An arginine on a helix of holo-ACP synthase from Neisseriaceae lies where both chains of an antibody Fv meet this target, surrounded by greasy and charged side chains. Every structure and outcome here is computed, with designs compared by their modelled interfaces, and nothing is measured.

The target sequence, possibly one domain of the protein: MIYGIGTDLVRIDRIAKMCKSYGGNAVAKKILSRVEALEWPSATNPVTFLAKRFAAKEAFAKAVHTGLRSPVTLRHIGIGHNALGRPEFILEKPLAQWIEEKNIGSIHLSLSDEDNHIIAFVVAEYAK

The starting antibody: VH: QVQLQQSGPELEKPGASVKISCKASGYSFSFNFLNWVKQSHGKSLEWIGLIFPLRGLTSYNQKFRGKATLTVDKSSSTAYMDLLSLTSEDSAVYFCARADDETEMLAYWGSGTPVTVSS VL: DIELTQSPAIMSASPGEKVTMTCSASSSDLIIHWYQQKSGTSPKRWIYDTGYQFSGVPGRFSGSGSGNSYSLTISSVEAEDDATYYCQQTYLSKYTFGSGTKVEIK

Modelled complex:
Amino acid sequence: MIYGIGTDLVRIDRIAKMCKSYGGNAVAKKILSRVEALEWPSATNPVTFLAKRFAAKEAFAKAVHTGLRSPVTLRHIGIGHNALGRPEFILEKPLAQWIEEKNIGSIHLSLSDEDNHIIAFVVAEYAK
Amino acid sequence: QVQLQQSGPELEKPGASVKISCKASGYSFSFNFLNWVKQSHGKSLEWIGLIFPLRGLTSYNQKFRGKATLTVDKSSSTAYMDLLSLTSEDSAVYFCARADDETEMLAYWGSGTPVTVSS
Amino acid sequence: DIELTQSPAIMSASPGEKVTMTCSASSSDLIIHWYQQKSGTSPKRWIYDTGYQFSGVPGRFSGSGSGNSYSLTISSVEAEDDATYYCQQTYLSKYTFGSGTKVEIK
């Protein structure tokens, strides 16, 4: 049973402008979880790396019905990839605990990008 | 109760390699960052690197790239650090330490593994 | 890479004296933490987020600072304060320790 859905559309050049104004590492510090920070130095396209994660986290926040409000924060929502290379969420403990308390089960992520845009789509299920 | 039990003292010759272990208990090993820190006698602390055991993801101090390699065995809740091509400059006490979730400070420390590289 | 330089490297103090040590950062607006390490032991968390004390830390310890300069002050040193104090920061999952200040109590 679906708990909620969320979608977000992000312009890549919006993130590029932020990186130009504040520096890439400063923007990364604001957007990334601790696990994502481990991958950041090896990102082949840093701006797209940040844009995809920002879009995914906004979509996540919509799918769980809170927007970005503690414990649903940019720092607590991590994105990793499974063995098949598919994106998946890796949640920090405060958020993982909150998700369990809300009786939320699996949370699915799909990303697509074209030219200057990223779209993220998130589906949250109820726990069984 | 959180415990980090490190392997015992090592005495090695120059050019050798050594593998130091850190066995964790009392917490979820896979979901907590584990750090390694070097301290030479009478000298400051040097951060070597960290590992996130769930995914085996690492971050290294550039100074230690090629010198140190961090791995884990999740089934035994044990972290390892390999030190390669030992020299007298590698003689130190090596700590493993668990990072705190909120501050990222190193909250729990092992007792340290002394490594002595003799000529 | 972010560097933290502590000053002085070594200091001596008599019981009851006020001591202040500094931590200079190569980048501004970092979150600076402090550890205490006694000889033969592992470091202990002491001060977090510039000035907040961990449980069990004596009230005589205070931290302050902003921008590139941070300090740790002991208002009236005691014999048990004989230790080395390290500042530390984390930025994007990379850690930096300061060079350390060794405080010797006479």
């Amino acid at each position: 049973m679906i708990y909620g859905i969320g979608t977000d559309l992000v312009r890549i050049d919006r993130i590029a402008k932020m990186c130009k104004s504040y520096g890439g590492n400063a923007v990364a510090k604001k957007i990334l979880s601790r696990v994502e920070a481990l991958e950041w130095p090896s990102a082949t396209n840093p701006v797209t790396f940040l844009a995809k994660r920002f879009a995914a986290k906004e979509a996540f926040a919509k799918a769980v019905h809170t927007g970005l409000r503690s414990p649903v924060t940019l720092r607590h929502i991590g994105i990793g990839h499974n063995a098949l290379g598919r994106p998946e969420f890796i949640l920090e403990k405060p958020l993982a605990q909150w998700i369990e308390e809300k009786n939320i089960g699996s949370i699915h992520l799909s990303l697509s990008d074209e030219d200057n845009h990223i779209i993220a789509f998130v589906v949250a299920e109820y726990a069984k | 109760q959180v415990q980090l039990q490190q392997s015992g003292p090592e005495l090695e010759k120059p050019g050798a390699s050594v593998k130091i272990s850190c066995k964790a208990s009392g917490y979820s090993f896979s979901f907590n960052f584990l750090n390694w820190v070097k301290q030479s006698h009478g000298k400051s602390l040097e951060w070597i690197g960290l590992i996130f055991p769930l995914r085996g993801l690492t971050s290294y101090n550039q100074k230690f790239r090629g010198k140190a390699t961090l791995t884990v065995d999740k089934s035994s809740s044990t972290a390892y650090m390999d030190l390669l091509s030992l020299t007298s400059e590698d003689s130190a006490v090596y700590f493993c330490a668990r990072a705190d979730d909120e501050t990222e400070m190193l909250a729990y420390w092992g007792s340290g593994t002394p490594v002595t590289v003799s000529s | 890479d972010i560097e933290l330089t502590q000053s002085p490297a070594i200091m001596s103090a008599s019981p009851g004296e006020k001591v202040t040590m500094t931590c200079s950062a190569s980048s501004s607006d970092l979150i600076i933490h402090w550890y205490q390490q006694k000889s033969g032991t592992s470091p202990k968390r002491w001060i977090y987020d510039t000035g907040y004390q961990f449980s069990g830390v004596p009230g005589r310890f205070s931290g302050s600072g902003s921008g590139n300069s941070y300090s740790l002050t002991i208002s009236s040193v005691e014999a048990e304060d004989d230790a080395t104090y390290y500042c530390q920061q984390t930025y994007l999952s990379k850690y930096t320790f300061g060079s350390g200040t060794k405080v010797e109590i006479k």

Numbering is sequential along each chain. Antibody residues carry VH or VL, and all others belong to the target. The arginine is R34, and its helical neighbours include V35, A37 and L38.

What happens with F to L at position 52 of VH? The phenylalanine, in CDR-H2, rests against V35 and I90.

Result: The design ranks far worse, and the start remains the best design so far. No reliable pose emerges, so any explanation is tentative, but leucine may be too small to replace the broad ring.

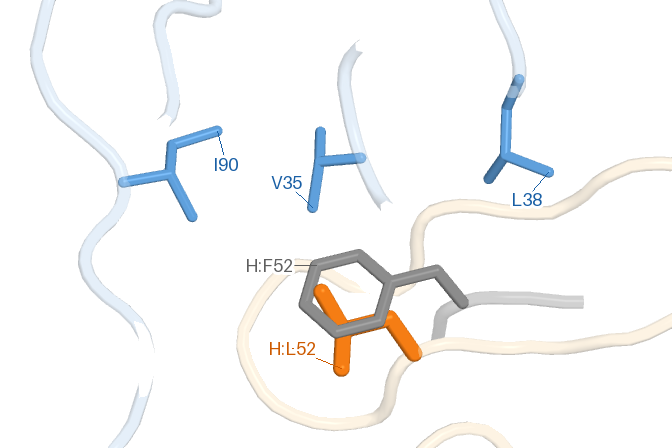
F to L at VH 52 near V35, L38 and I90, with the old side chain gray, the new one orange and target residues blue. Dashes in these pictures mark polar contacts in a single prediction; only those that persist from model to model count as bonds in the text.

What about S to M at position 93 of VL? This CDR-L3 serine hydrogen-bonds to the backbone of R34.

Result: It ranks better and is carried forward. Methionine gives up the hydrogen bond and lies against R34, A37 and L38, while VL L92 lets go of A37. A flexible, nonpolar chain probably covers this patch better than serine can.

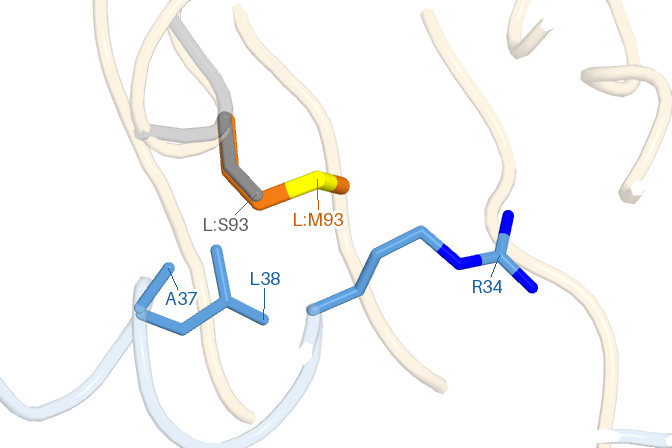
S to M at VL 93, with R34, A37 and L38.

How does S to D at position 59 of VH fare? The serine, in CDR-H2, only grazes L38.

Result: The variant ranks far worse and is dropped. Its pose is too uncertain to read, though there may be little room for a larger polar group beside the greasy L38.

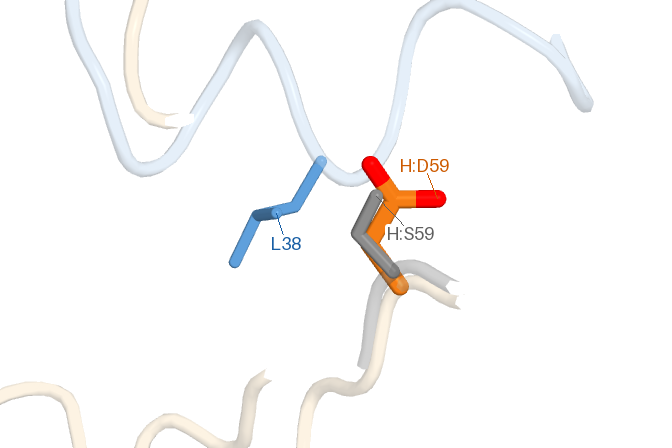
S to D at VH 59 beside L38, with the variant laid onto the earlier pose.

What follows from L to V at position 92 of VL? The CDR-L3 leucine nestles against N25, A28 and K29.

Result: A far worse ranking keeps leucine in place. The pose shifts, with valine meeting A37, W40 and P41 instead. VH R55 loses its hydrogen bond to the H81 backbone and VH L57 leaves L38 and E39, while VH S28 and VH F31 reach K93. The shorter, β-branched valine likely cannot fill leucine's seat.

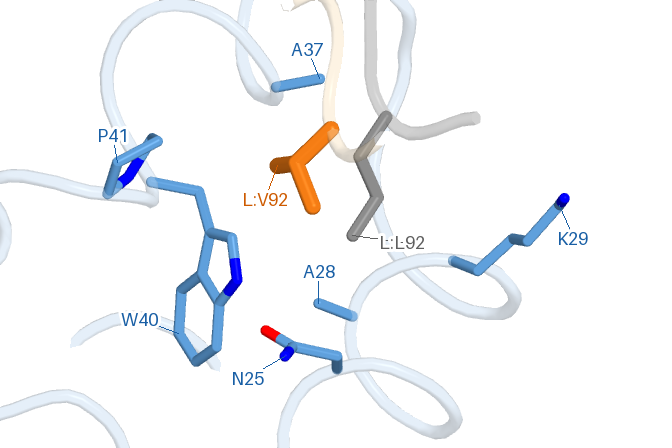
L to V at VL 92, with N25, A28, K29, A37, W40 and P41.

What does Y to D at position 91 of VL do? This CDR-L3 tyrosine hydrogen-bonds to the N25 backbone and leans on N25 and K29.

Result: The ranking is about the same, and tyrosine stays. Aspartate loses N25 but still touches K29 and forms a salt bridge with it, which plausibly offsets the loss.

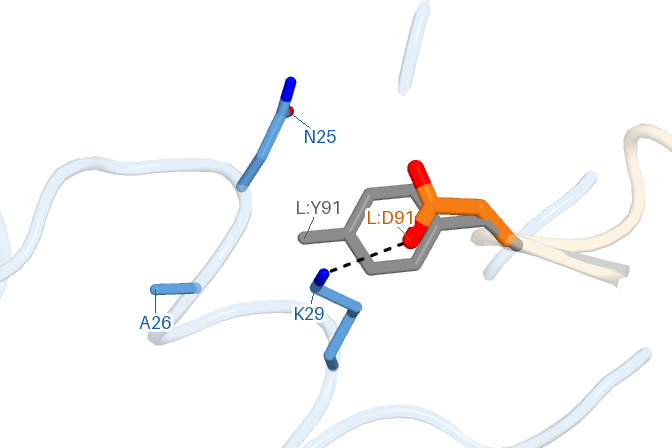
Y to D at VL 91, with N25, A26 and K29.

How about F to L at position 33 of VH? The ring, in CDR-H1, spans R34, V35 and L38.

Result: This design ranks far worse and is set aside. Leucine reaches only R34. VH R55 also comes off I90, and VH D101 loses its salt bridge to K93. The ring's breadth seems to cover the patch and steady the surrounding contacts.

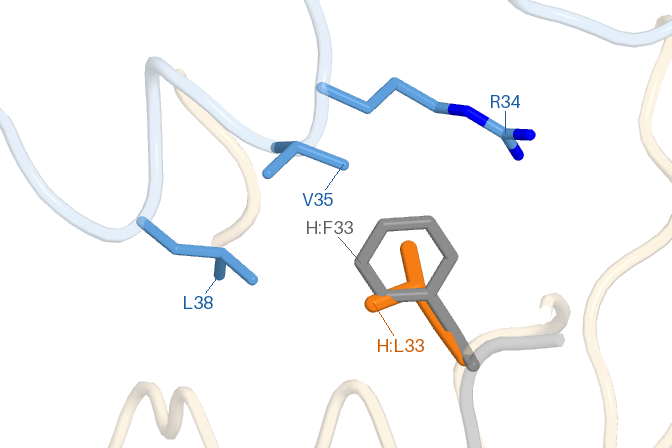
F to L at VH 33, with R34, V35 and L38.

What comes of I to D at position 31 of VL? The isoleucine, in CDR-L1, has no lasting contact with the target.

Result: The edit ranks better and joins VL M93 in the best design so far. Aspartate makes no lasting contact either, so the contacts leave the gain unexplained.

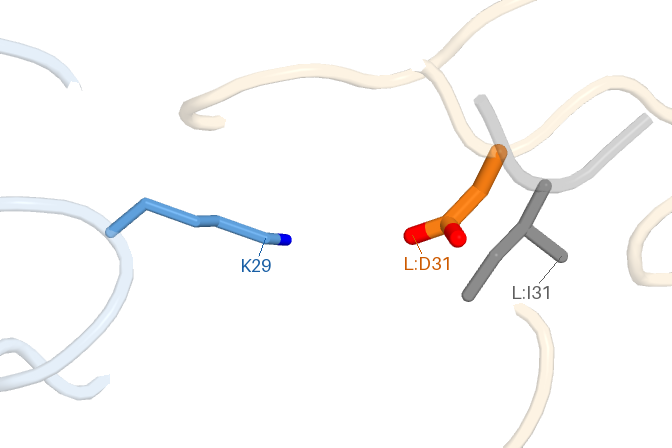
I to D at VL 31, with K29.

What happens with Y to F at position 91 of VL? The tyrosine now hydrogen-bonds to the backbones of N25 and A26 and lies against N25 and K29.

Result: The two rank about level, so tyrosine is kept. Phenylalanine preserves the packing without the hydrogen bonds, suggesting that the hydroxyl adds little overall.

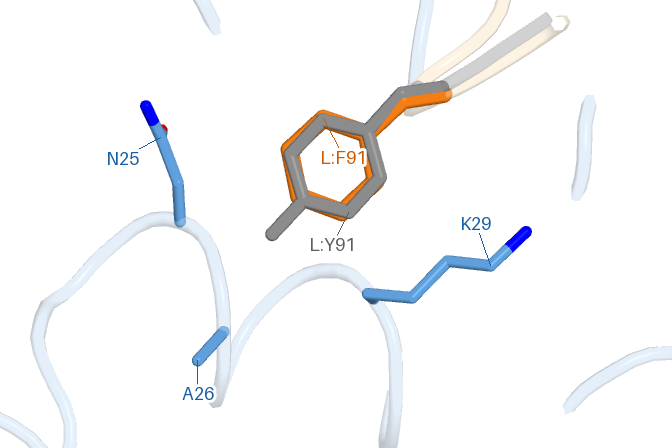
Y to F at VL 91, with N25, A26 and K29.

How does L to M at position 50 of VH turn out? This CDR-H2 leucine sits against L38.

Result: It ranks worse, and leucine remains. Methionine hardly reaches L38. Both side chains are nonpolar, so leucine's branched shape is probably the closer fit.

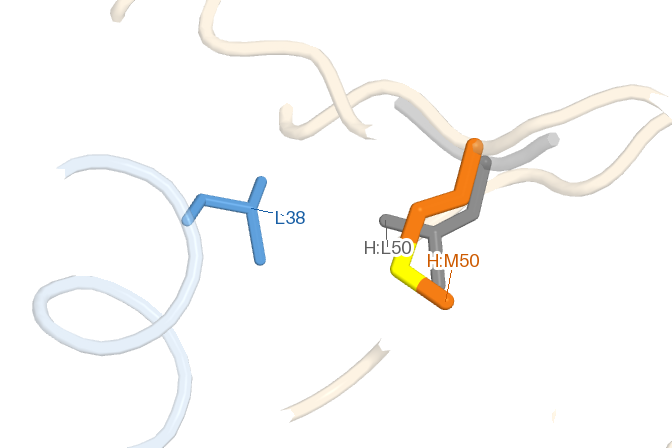
L to M at VH 50, with L38.

What about F to K at position 52 of VH? In the best design so far, the ring lies on V35.

Result: Lysine ranks far worse and is discarded. It still touches V35, but VH N32 loses a hydrogen bond to K93, VH R55 leaves I90 and VH L57 leaves E39. With leucine also ranking far worse, the ring's shape appears to matter beyond mere greasiness.

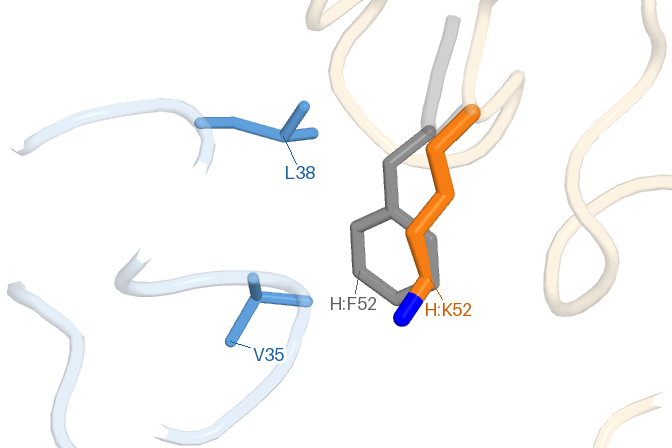
F to K at VH 52, with V35 and L38.

What does D to L at position 31 of VL bring? The aspartate holds no stable contact with the target.

Result: The ranking hardly moves, and aspartate stays. Leucine likewise finds no stable partner. Since an uncharged residue does about as well, negative charge is unlikely to explain the earlier gain over isoleucine.

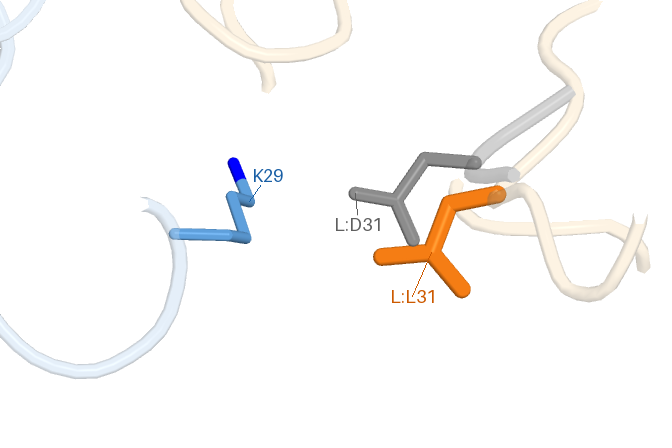
D to L at VL 31, with K29.

How does S to H at position 59 of VH compare? The serine just brushes L38.

Result: This round's design ranks far worse and goes no further. Histidine does press on L38, and VH F31 reaches K93, but VH F33 loses L38, VH L57 loses E39 and the bond from VH N32 to K93 breaks. As with aspartate, a larger residue may crowd its neighbours.

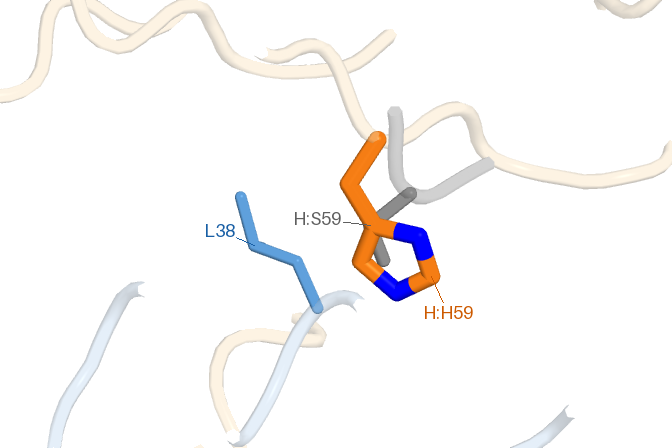
S to H at VH 59, with L38.

What follows from M to W at position 93 of VL? Methionine covers R34, A37 and L38.

Result: Tryptophan ranks far worse, so methionine is retained. The pose moves, and the new ring touches only R34. VH S28 and VH F31 find new contacts, while VH N32 loses K93 and VH L57 loses E39. The rigid indole is probably too bulky for a space that methionine can bend into.

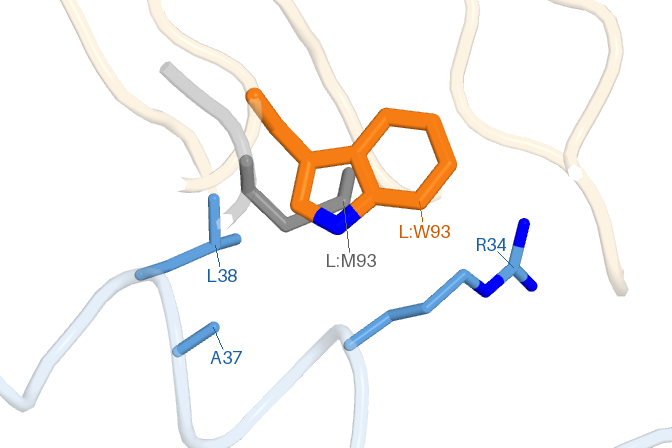
M to W at VL 93, with R34, A37 and L38.

What comes of Y to R at position 91 of VL? Tyrosine packs against N25 and K29 and bonds to the N25 and A26 backbones.

Result: The design ranks worse and is not adopted. Arginine contacts only K29, although VL D29 gains a backbone hydrogen bond to K29 and VL L92 regains A37. Aspartate also gives up N25 without ranking worse, so the likelier cost is a positive charge beside the lysine.

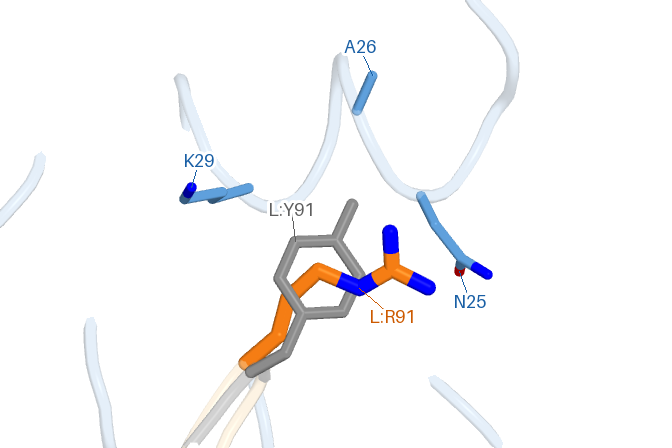
Y to R at VL 91, with N25, A26 and K29.

The overall best design carries S to M at position 93 and I to D at position 31, both in VL. It ranks far better than the start, and its interface is predicted with confidence.

Its sequence: VH: QVQLQQSGPELEKPGASVKISCKASGYSFSFNFLNWVKQSHGKSLEWIGLIFPLRGLTSYNQKFRGKATLTVDKSSSTAYMDLLSLTSEDSAVYFCARADDETEMLAYWGSGTPVTVSS VL: DIELTQSPAIMSASPGEKVTMTCSASSSDLDIHWYQQKSGTSPKRWIYDTGYQFSGVPGRFSGSGSGNSYSLTISSVEAEDDATYYCQQTYLMKYTFGSGTKVEIK

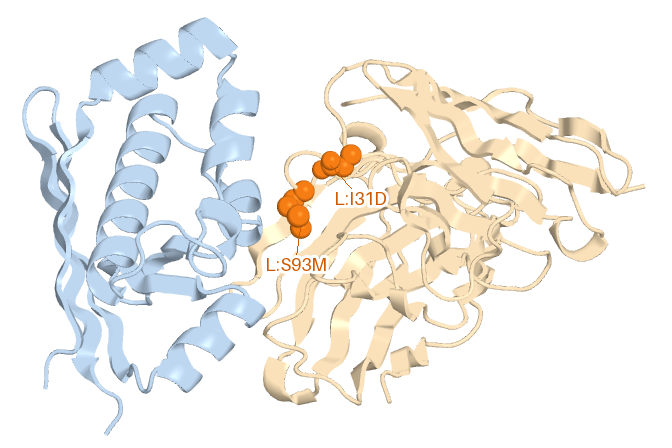
The whole final complex, with the target pale blue, the binder pale orange and side chains that differ from the start as orange spheres.

So what does this target want from a binder? The predictions favor close nonpolar cover over R34, V35, A37 and L38: phenylalanine at VH 33 and VH 52, leucine at VH 50, flexible methionine at VL 93 and a small serine at VH 59. Against N25, A28 and K29 they favor leucine at VL 92, while VL 91 accepts an aromatic ring or an acid. At VL 31, aspartate or leucine serves, for reasons the contacts do not reveal.

Modelled salt bridges surround this core, joining VH D101 to R34 and K93, VH E104 to R75 and VH R55 to E88, though no edit tests them directly. The predictions argue against replacing either VH ring, shortening VL 92, enlarging VH 59, putting a bulky ring at VL 93 or placing positive charge at VL 91 beside K29.